Editing a minibinder against a Caballeronia Clp protease subunit

The binder covers a patch of helices, loops and strands on the proteolytic subunit of the ATP-dependent Clp protease from Caballeronia. This surface mixes charged side chains with a leucine, a histidine and exposed backbone groups.

Target sequence: MGDLFLNYQAPINEPSINNLHTLLTIVLTRPTPPTSITVLMNSLGGQVHAGVASYSFIKALPAPINFINVGNVDSIASIVFLAGAKRIAVPSATFYLHSSNRTFNGPQGIAAVEEALSSLRSDNERMATIIAQETLIEKTNIGGIFLHGRTMNADEAKTHGLIHEIRALAMPSGSEVMQVAAAY

Starting binder, 69 residues: MDFSDFSPEDQKFARQVLPYVRRKAKYNGPGGRVTRENVLAFARQELSLLSDPEDRAVIERLIAKLEAQ

Computed backbone of the complex, before any changes:
Amino acid sequence: MGDLFLNYQAPINEPSINNLHTLLTIVLTRPTPPTSITVLMNSLGGQVHAGVASYSFIKALPAPINFINVGNVDSIASIVFLAGAKRIAVPSATFYLHSSNRTFNGPQGIAAVEEALSSLRSDNERMATIIAQETLIEKTNIGGIFLHGRTMNADEAKTHGLIHEIRALAMPSGSEVMQVAAAY
Amino acid sequence: MDFSDFSPEDQKFARQVLPYVRRKAKYNGPGGRVTRENVLAFARQELSLLSDPEDRAVIERLIAKLEAQ
């Protein structure tokens, strides 16, 4: 009974996120749940749909989940991170925000291009809404960030409200640590 | 809201925080309503998460201004 740390060092994809959610569900249904649950995150992002679903799921859990950026939290990984009740970065951590994108292979007709544009706009709007909802970044400023991409160090992330605190990682003696299985 | 009684640096932070807690009230409040009570609830939540004493002091003063309205 005490601090639980879940080590998430993986892309944001359905299998890795499902592994995280499975562990969270198991831990929260224990007869004696941990007093705190903290996800240690290092991720370069991945699938927008997996990240947005994870944000919604973690926000809905009956206990607060804390997050620590232990290295990089980039792209859609930042959206999952923003589900954190208490958000922390180690001093050397960075965040990278950018718009969603799509790879085209081979010739595309106008209908396929229009569908892709609609999908990208929807993904960017969902991410922008969550960022504006959870941080000090006003939605009117997110468009420029998405257009050019933006790397933030821990101090900038704190100034913009991505994190509440900058702190070296410490896992007290007796802490429980679980590895989230990564899939690539 | 008037922040002229804050230092210039504190005014900058308060002008970021007030719209932010109002956004939280809009997006998470029933029916999208921004009420004084909801804005206060989210400001108090933000205070509980912050560790920096300078940041905390600004939020405390912001809460006091909201309570006085």

At the start, the binder's first helix lies along target residues A132 to L136. The end of its second helix, the following loop and the start of its third helix meet target K86, K158, H164 and E165. All structures and binding changes here are computational predictions, not experimental observations.

1. What happens with D to N at position 52, in the binder's loop? Result: The edit is predicted to impair binding. D52 forms a salt bridge with target K158, whereas N52 only grazes that lysine. The side chains are similar in size, so the lost charge is the likely cost in this setting. The starting binder remains the best design so far.

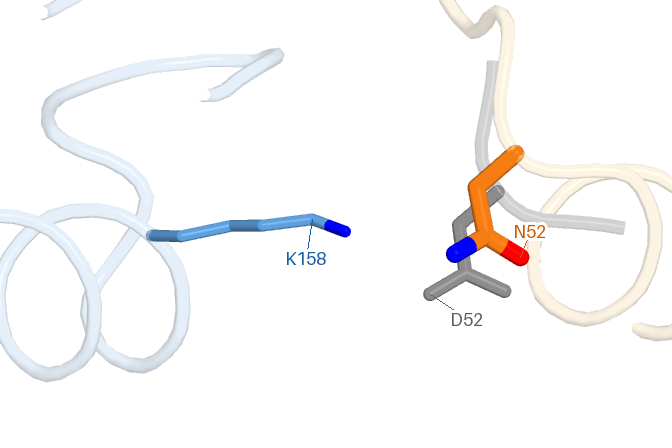
D to N at position 52, with the old side chain in gray, the new one in orange and target K158 in blue. The close-ups each come from a single predicted structure, whose polar contacts are dashed; the discussion ignores those that don't recur across predictions.

2. How does L to Y at position 50, in the same loop, fare? Result: It is predicted to improve binding greatly. Both residues rest against target H164, but an aromatic ring may suit the flat histidine better. Elsewhere, binder F13 gains contact with target L136, binder Q16 hydrogen-bonds to the backbone of target T159, and binder D52 loses its salt bridge. The benefit may therefore be spread across the interface. This candidate becomes the best design so far.

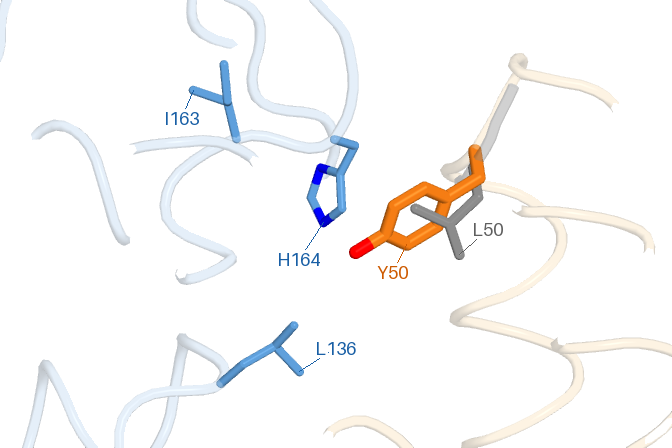
L to Y at position 50, with target L136, I163 and H164.

3. What does E to I at position 46, in the second helix, do? Result: This candidate is predicted to have severely impaired binding. E46 lightly brushes target H164, while I46 brushes target L136 instead, and binder D52 regains its bridge to target K158. These contacts do not explain so large a loss. E46 stays.

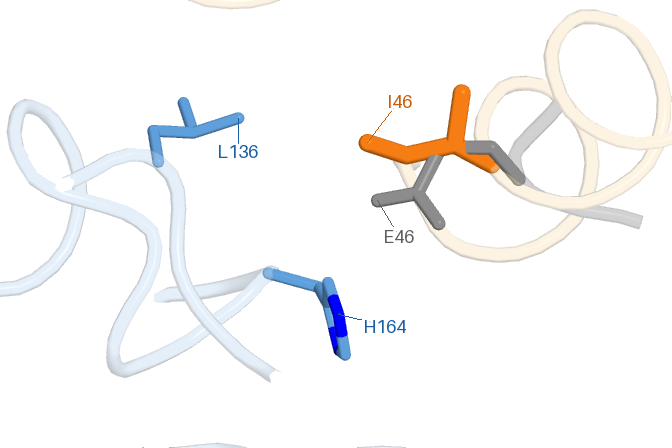
E to I at position 46, with target L136 and H164.

4. What follows from Y to F at position 20, in the first helix? Result: The edit is predicted to be advantageous. Either ring lies against target E134, T135 and L136, so the contacts alone do not explain the gain. Phenylalanine lacks tyrosine's hydroxyl, which may be costly to bury without a hydrogen-bond partner. F20 joins Y50 in the best design so far.

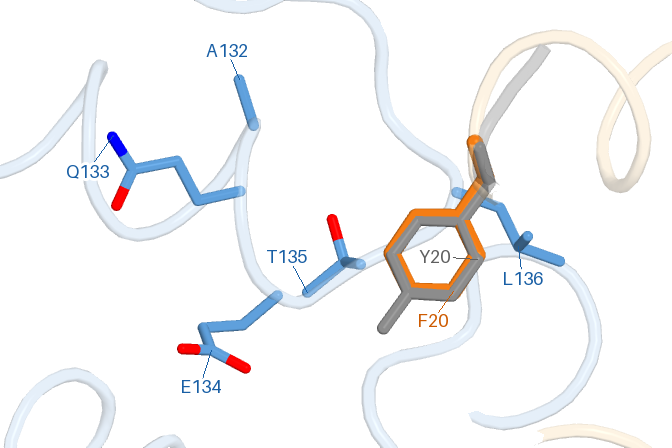
Y to F at position 20, with target residues A132 through L136.

5. How does binding respond to F to W at position 13, also in the first helix? Result: Tryptophan is predicted to be highly damaging. It sits against target L136, as F13 does, and gains no new partner. The larger double ring may fit poorly here, although the contacts do not establish that. F13 is kept.

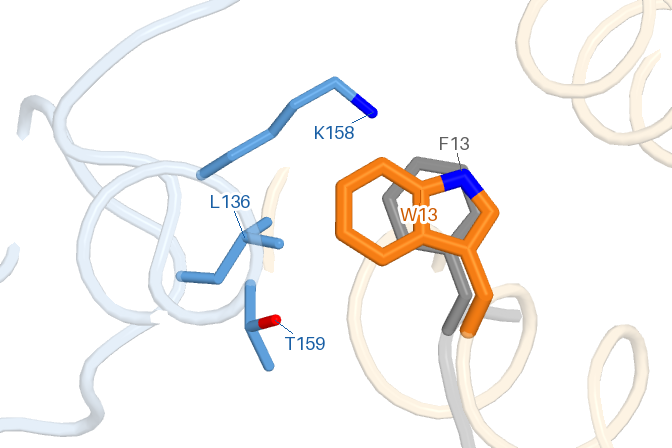
F to W at position 13, with target L136, K158 and T159.

6. What about E to Y at position 46? Result: This edit is predicted to impair binding sharply. The faint contact with target H164 gives way to packing against target L136, while the backbone of binder L49 loses its hydrogen bond to target K86. Isoleucine and tyrosine both remove a negative charge and lean toward L136, so glutamate may matter for its charge or for how the helix sits. E46 is retained.

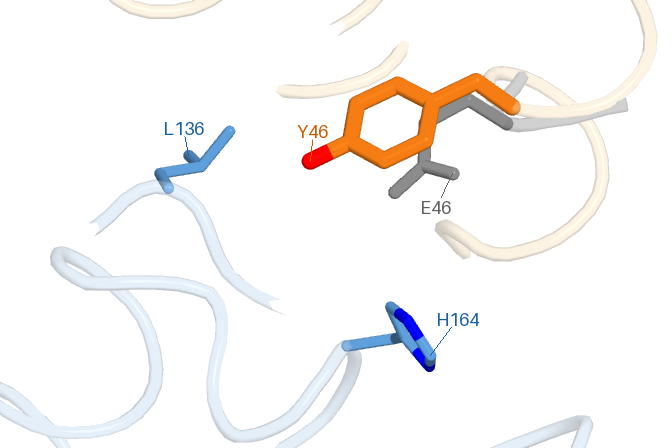
E to Y at position 46, with target L136 and H164.

7. What is the effect of Q to R at position 16, in the first helix? Result: Arginine is predicted to be tolerated, with binding about unchanged. In the best design so far, Q16 leans on target L136, and R16 does the same, plausibly because both have a nonpolar stretch below a polar tip. Binder L49 loses its packing against target K86. The edit is not carried forward.

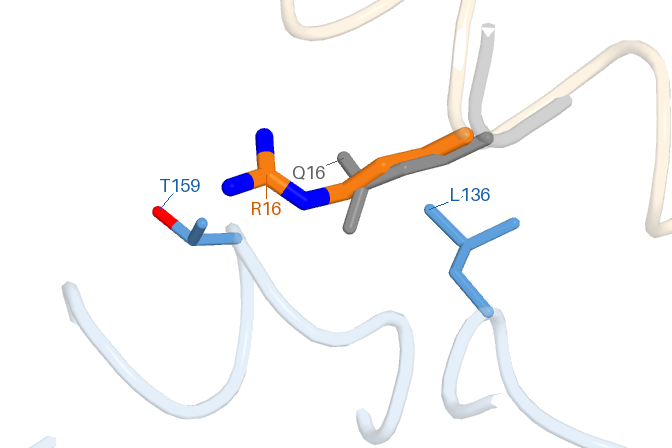
Q to R at position 16, with target L136 and T159.

8. How does Y to Q at position 27, late in the first helix, fare? Result: It is predicted to be damaging. Both side chains contact target Q133, and binder D52 recovers its salt bridge to target K158. A flexible glutamine probably offers a poorer packing surface than a broad, rigid ring. Y27 stays.

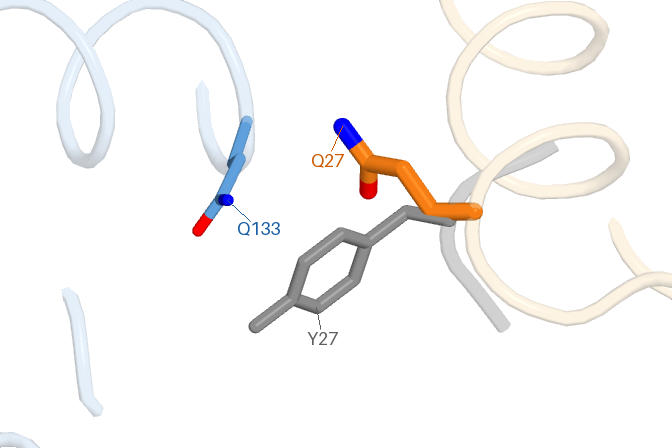
Y to Q at position 27, with target Q133.

9. What happens with L to T at position 49, at the end of the second helix? Result: Binding is predicted to be greatly impaired. L49 nestles against target K86 and H164 and hydrogen-bonds to K86 through its backbone. T49 still bonds to K86 but loses the packing. The binder shifts on the target, and its S51 loses hydrogen bonds to target K86 and E165. Leucine's nonpolar shape seems to seat this region, and L49 is kept.

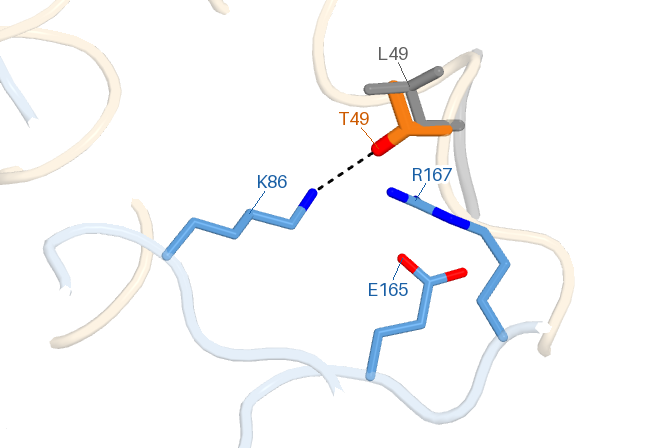
L to T at position 49, with the old binder laid onto the new pose and target K86, E165 and R167 drawn.

10. What does S to G at position 51, in the loop, do? Result: The edit is predicted to be tolerated, with no clear change in binding. S51 hydrogen-bonds to target K86 and E165, whereas G51 only skims target H164 and E165. Binder D52 regains its bridge to target K158. That may compensate, or serine's bonds may be worth little more than bonds to water. The best design so far keeps S51.

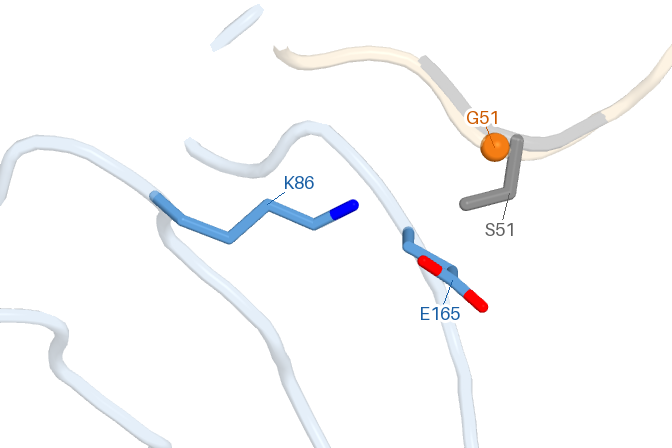
S to G at position 51, with target K86 and E165.

11. What follows from R to K at position 23, in the first helix? Result: Lysine is predicted to impair binding. R23 hydrogen-bonds to the backbone of target A132 and T135, but K23 reaches only A132. Binder K24 also loses its salt bridge to target E134, along with a close approach to the like-charged target K59. Since the edit preserves charge, arginine's branched, hydrogen-bonding tip probably makes the difference. R23 stays.

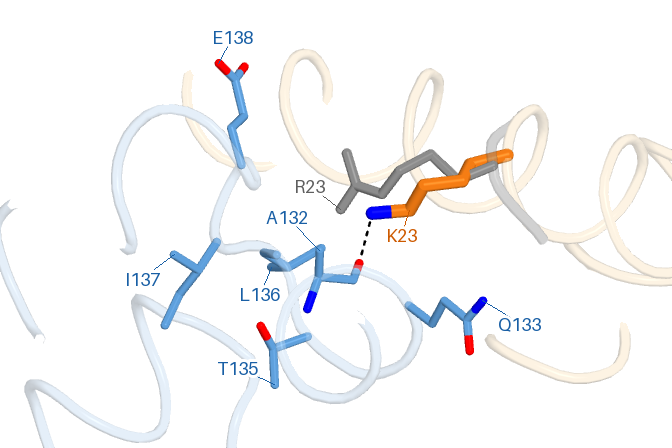
R to K at position 23, with target A132, Q133 and T135 through E138.

12. How does binding respond to Y to L at position 27? Result: This edit is predicted to be damaging. Leucine keeps the contact with target Q133, and the bridge from binder D52 to target K158 returns. Neither polar glutamine nor nonpolar leucine matches tyrosine, suggesting that its ring or its reach matters more than hydrophobicity alone. Y27 is retained.

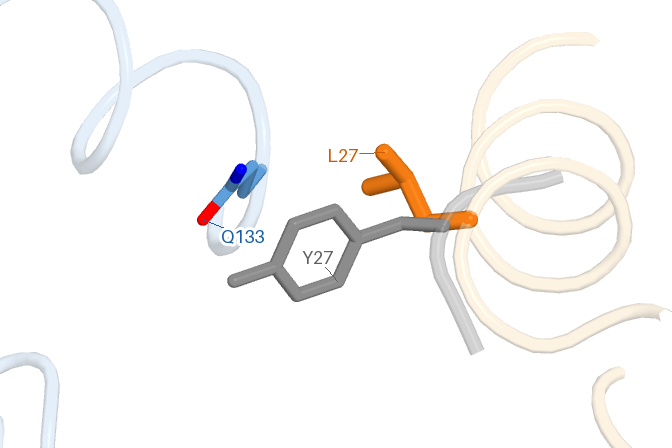
Y to L at position 27, with target Q133.

13. What about R to I at position 23? Result: Isoleucine is predicted to be severely damaging. The candidate cannot be placed reliably on the target, so its contacts are unknown. A short, nonpolar side chain cannot supply arginine's hydrogen bonds to the backbone of target A132 and T135, which may explain why it fares worse than lysine. R23 is kept.

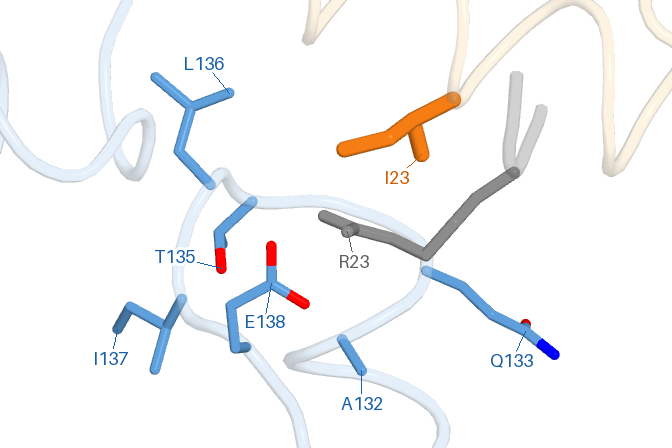
R to I at position 23, with target A132, Q133 and T135 through E138.

14. What is the effect of D to Y at position 52? Result: Tyrosine is predicted to be tolerated, leaving binding much the same. In the best design so far, D52 hardly reaches target K158, so there is no salt bridge to lose, as there is in the starting binder. Y52 lies against target K158 and E165 and hydrogen-bonds to the backbone of target I166. These contacts may merely offset the lost charge. The edit is not carried forward.

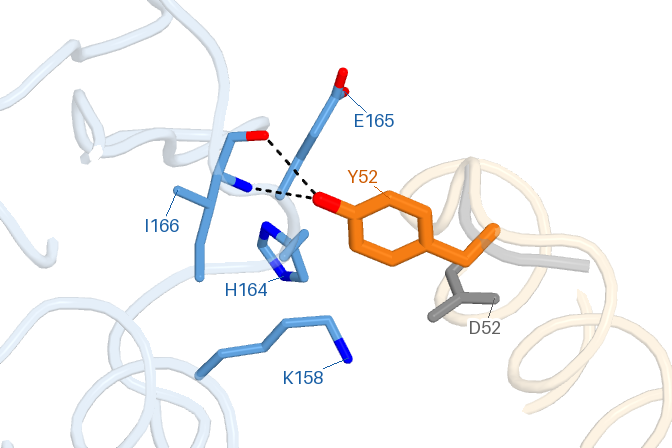
D to Y at position 52, with target K158, H164, E165 and I166.

15. How does L to W at position 49 fare? Result: It is predicted to impair binding heavily. W49 keeps leucine's packing against target K86 and H164 and extends to target P64 and A85, while binder E46 gains a hydrogen bond to H164. However, the backbone hydrogen bond to K86 disappears. Taken with the threonine candidate, this suggests that the site needs a particular fit more than extra surface. L49 stays.

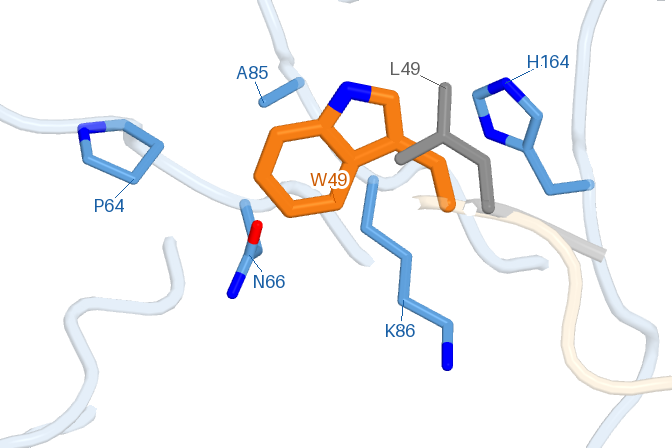
L to W at position 49, with target P64, N66, A85, K86 and H164.

16. What happens with F to Y at position 13? Result: The edit is predicted to be highly damaging. F13 rests on target L136, but no dependable bound arrangement emerges with Y13, so contacts cannot settle the cause. Tyrosine and tryptophan both add bulk and a polar group, which may be unwelcome in a snug, nonpolar contact. F13 is retained.

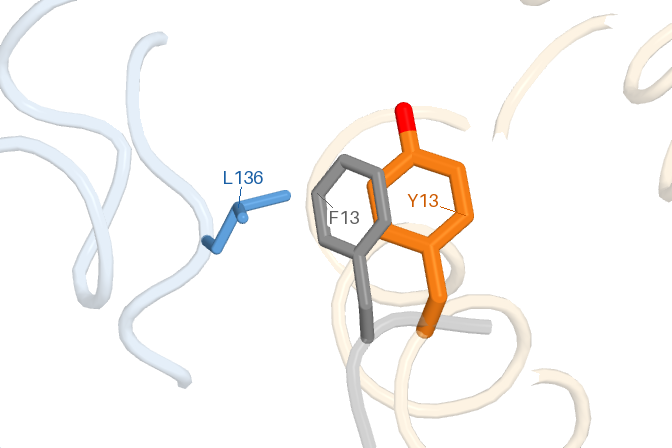
F to Y at position 13, with the variant laid onto the earlier design's pose and target L136 drawn.

The best design overall carries L to Y at position 50 and Y to F at position 20. Together, these edits are predicted to improve binding greatly over the start, and the interface is modelled with confidence.

Final binder: MDFSDFSPEDQKFARQVLPFVRRKAKYNGPGGRVTRENVLAFARQELSLYSDPEDRAVIERLIAKLEAQ

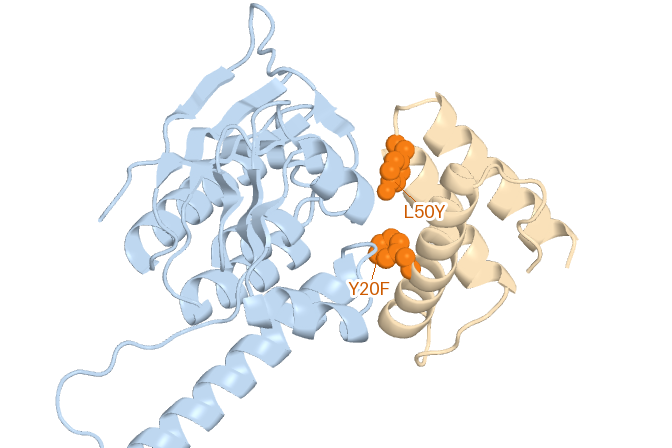
The whole final complex, with the target in pale blue, the binder in pale orange and the side chains that differ from the start as orange spheres.

What does this target want from a binder? Along the binder's first helix, the predictions favor phenylalanine at positions 13 and 20, against target L136 and its neighbors. They also favor arginine at 23, bonding to the backbone of target A132 and T135, and tyrosine at 27, against target Q133. Around target K86 and H164, they favor leucine at binder position 49, tyrosine at 50 and glutamate at 46, even though that glutamate makes little direct contact.

Binder positions 16, 51 and 52 look more forgiving, although removing the charge at 52 is predicted to be damaging when it bridges to target K158. Binder K24 and D55 form salt bridges with target E134 and K158, respectively, but no edit tests them.

The predictions argue against larger or more polar rings at 13, lysine or isoleucine at 23, glutamine or leucine at 27, isoleucine or tyrosine at 46, and threonine or tryptophan at 49. On this surface, they favor side chains of the fitting shape and chemistry over those that simply add contacts.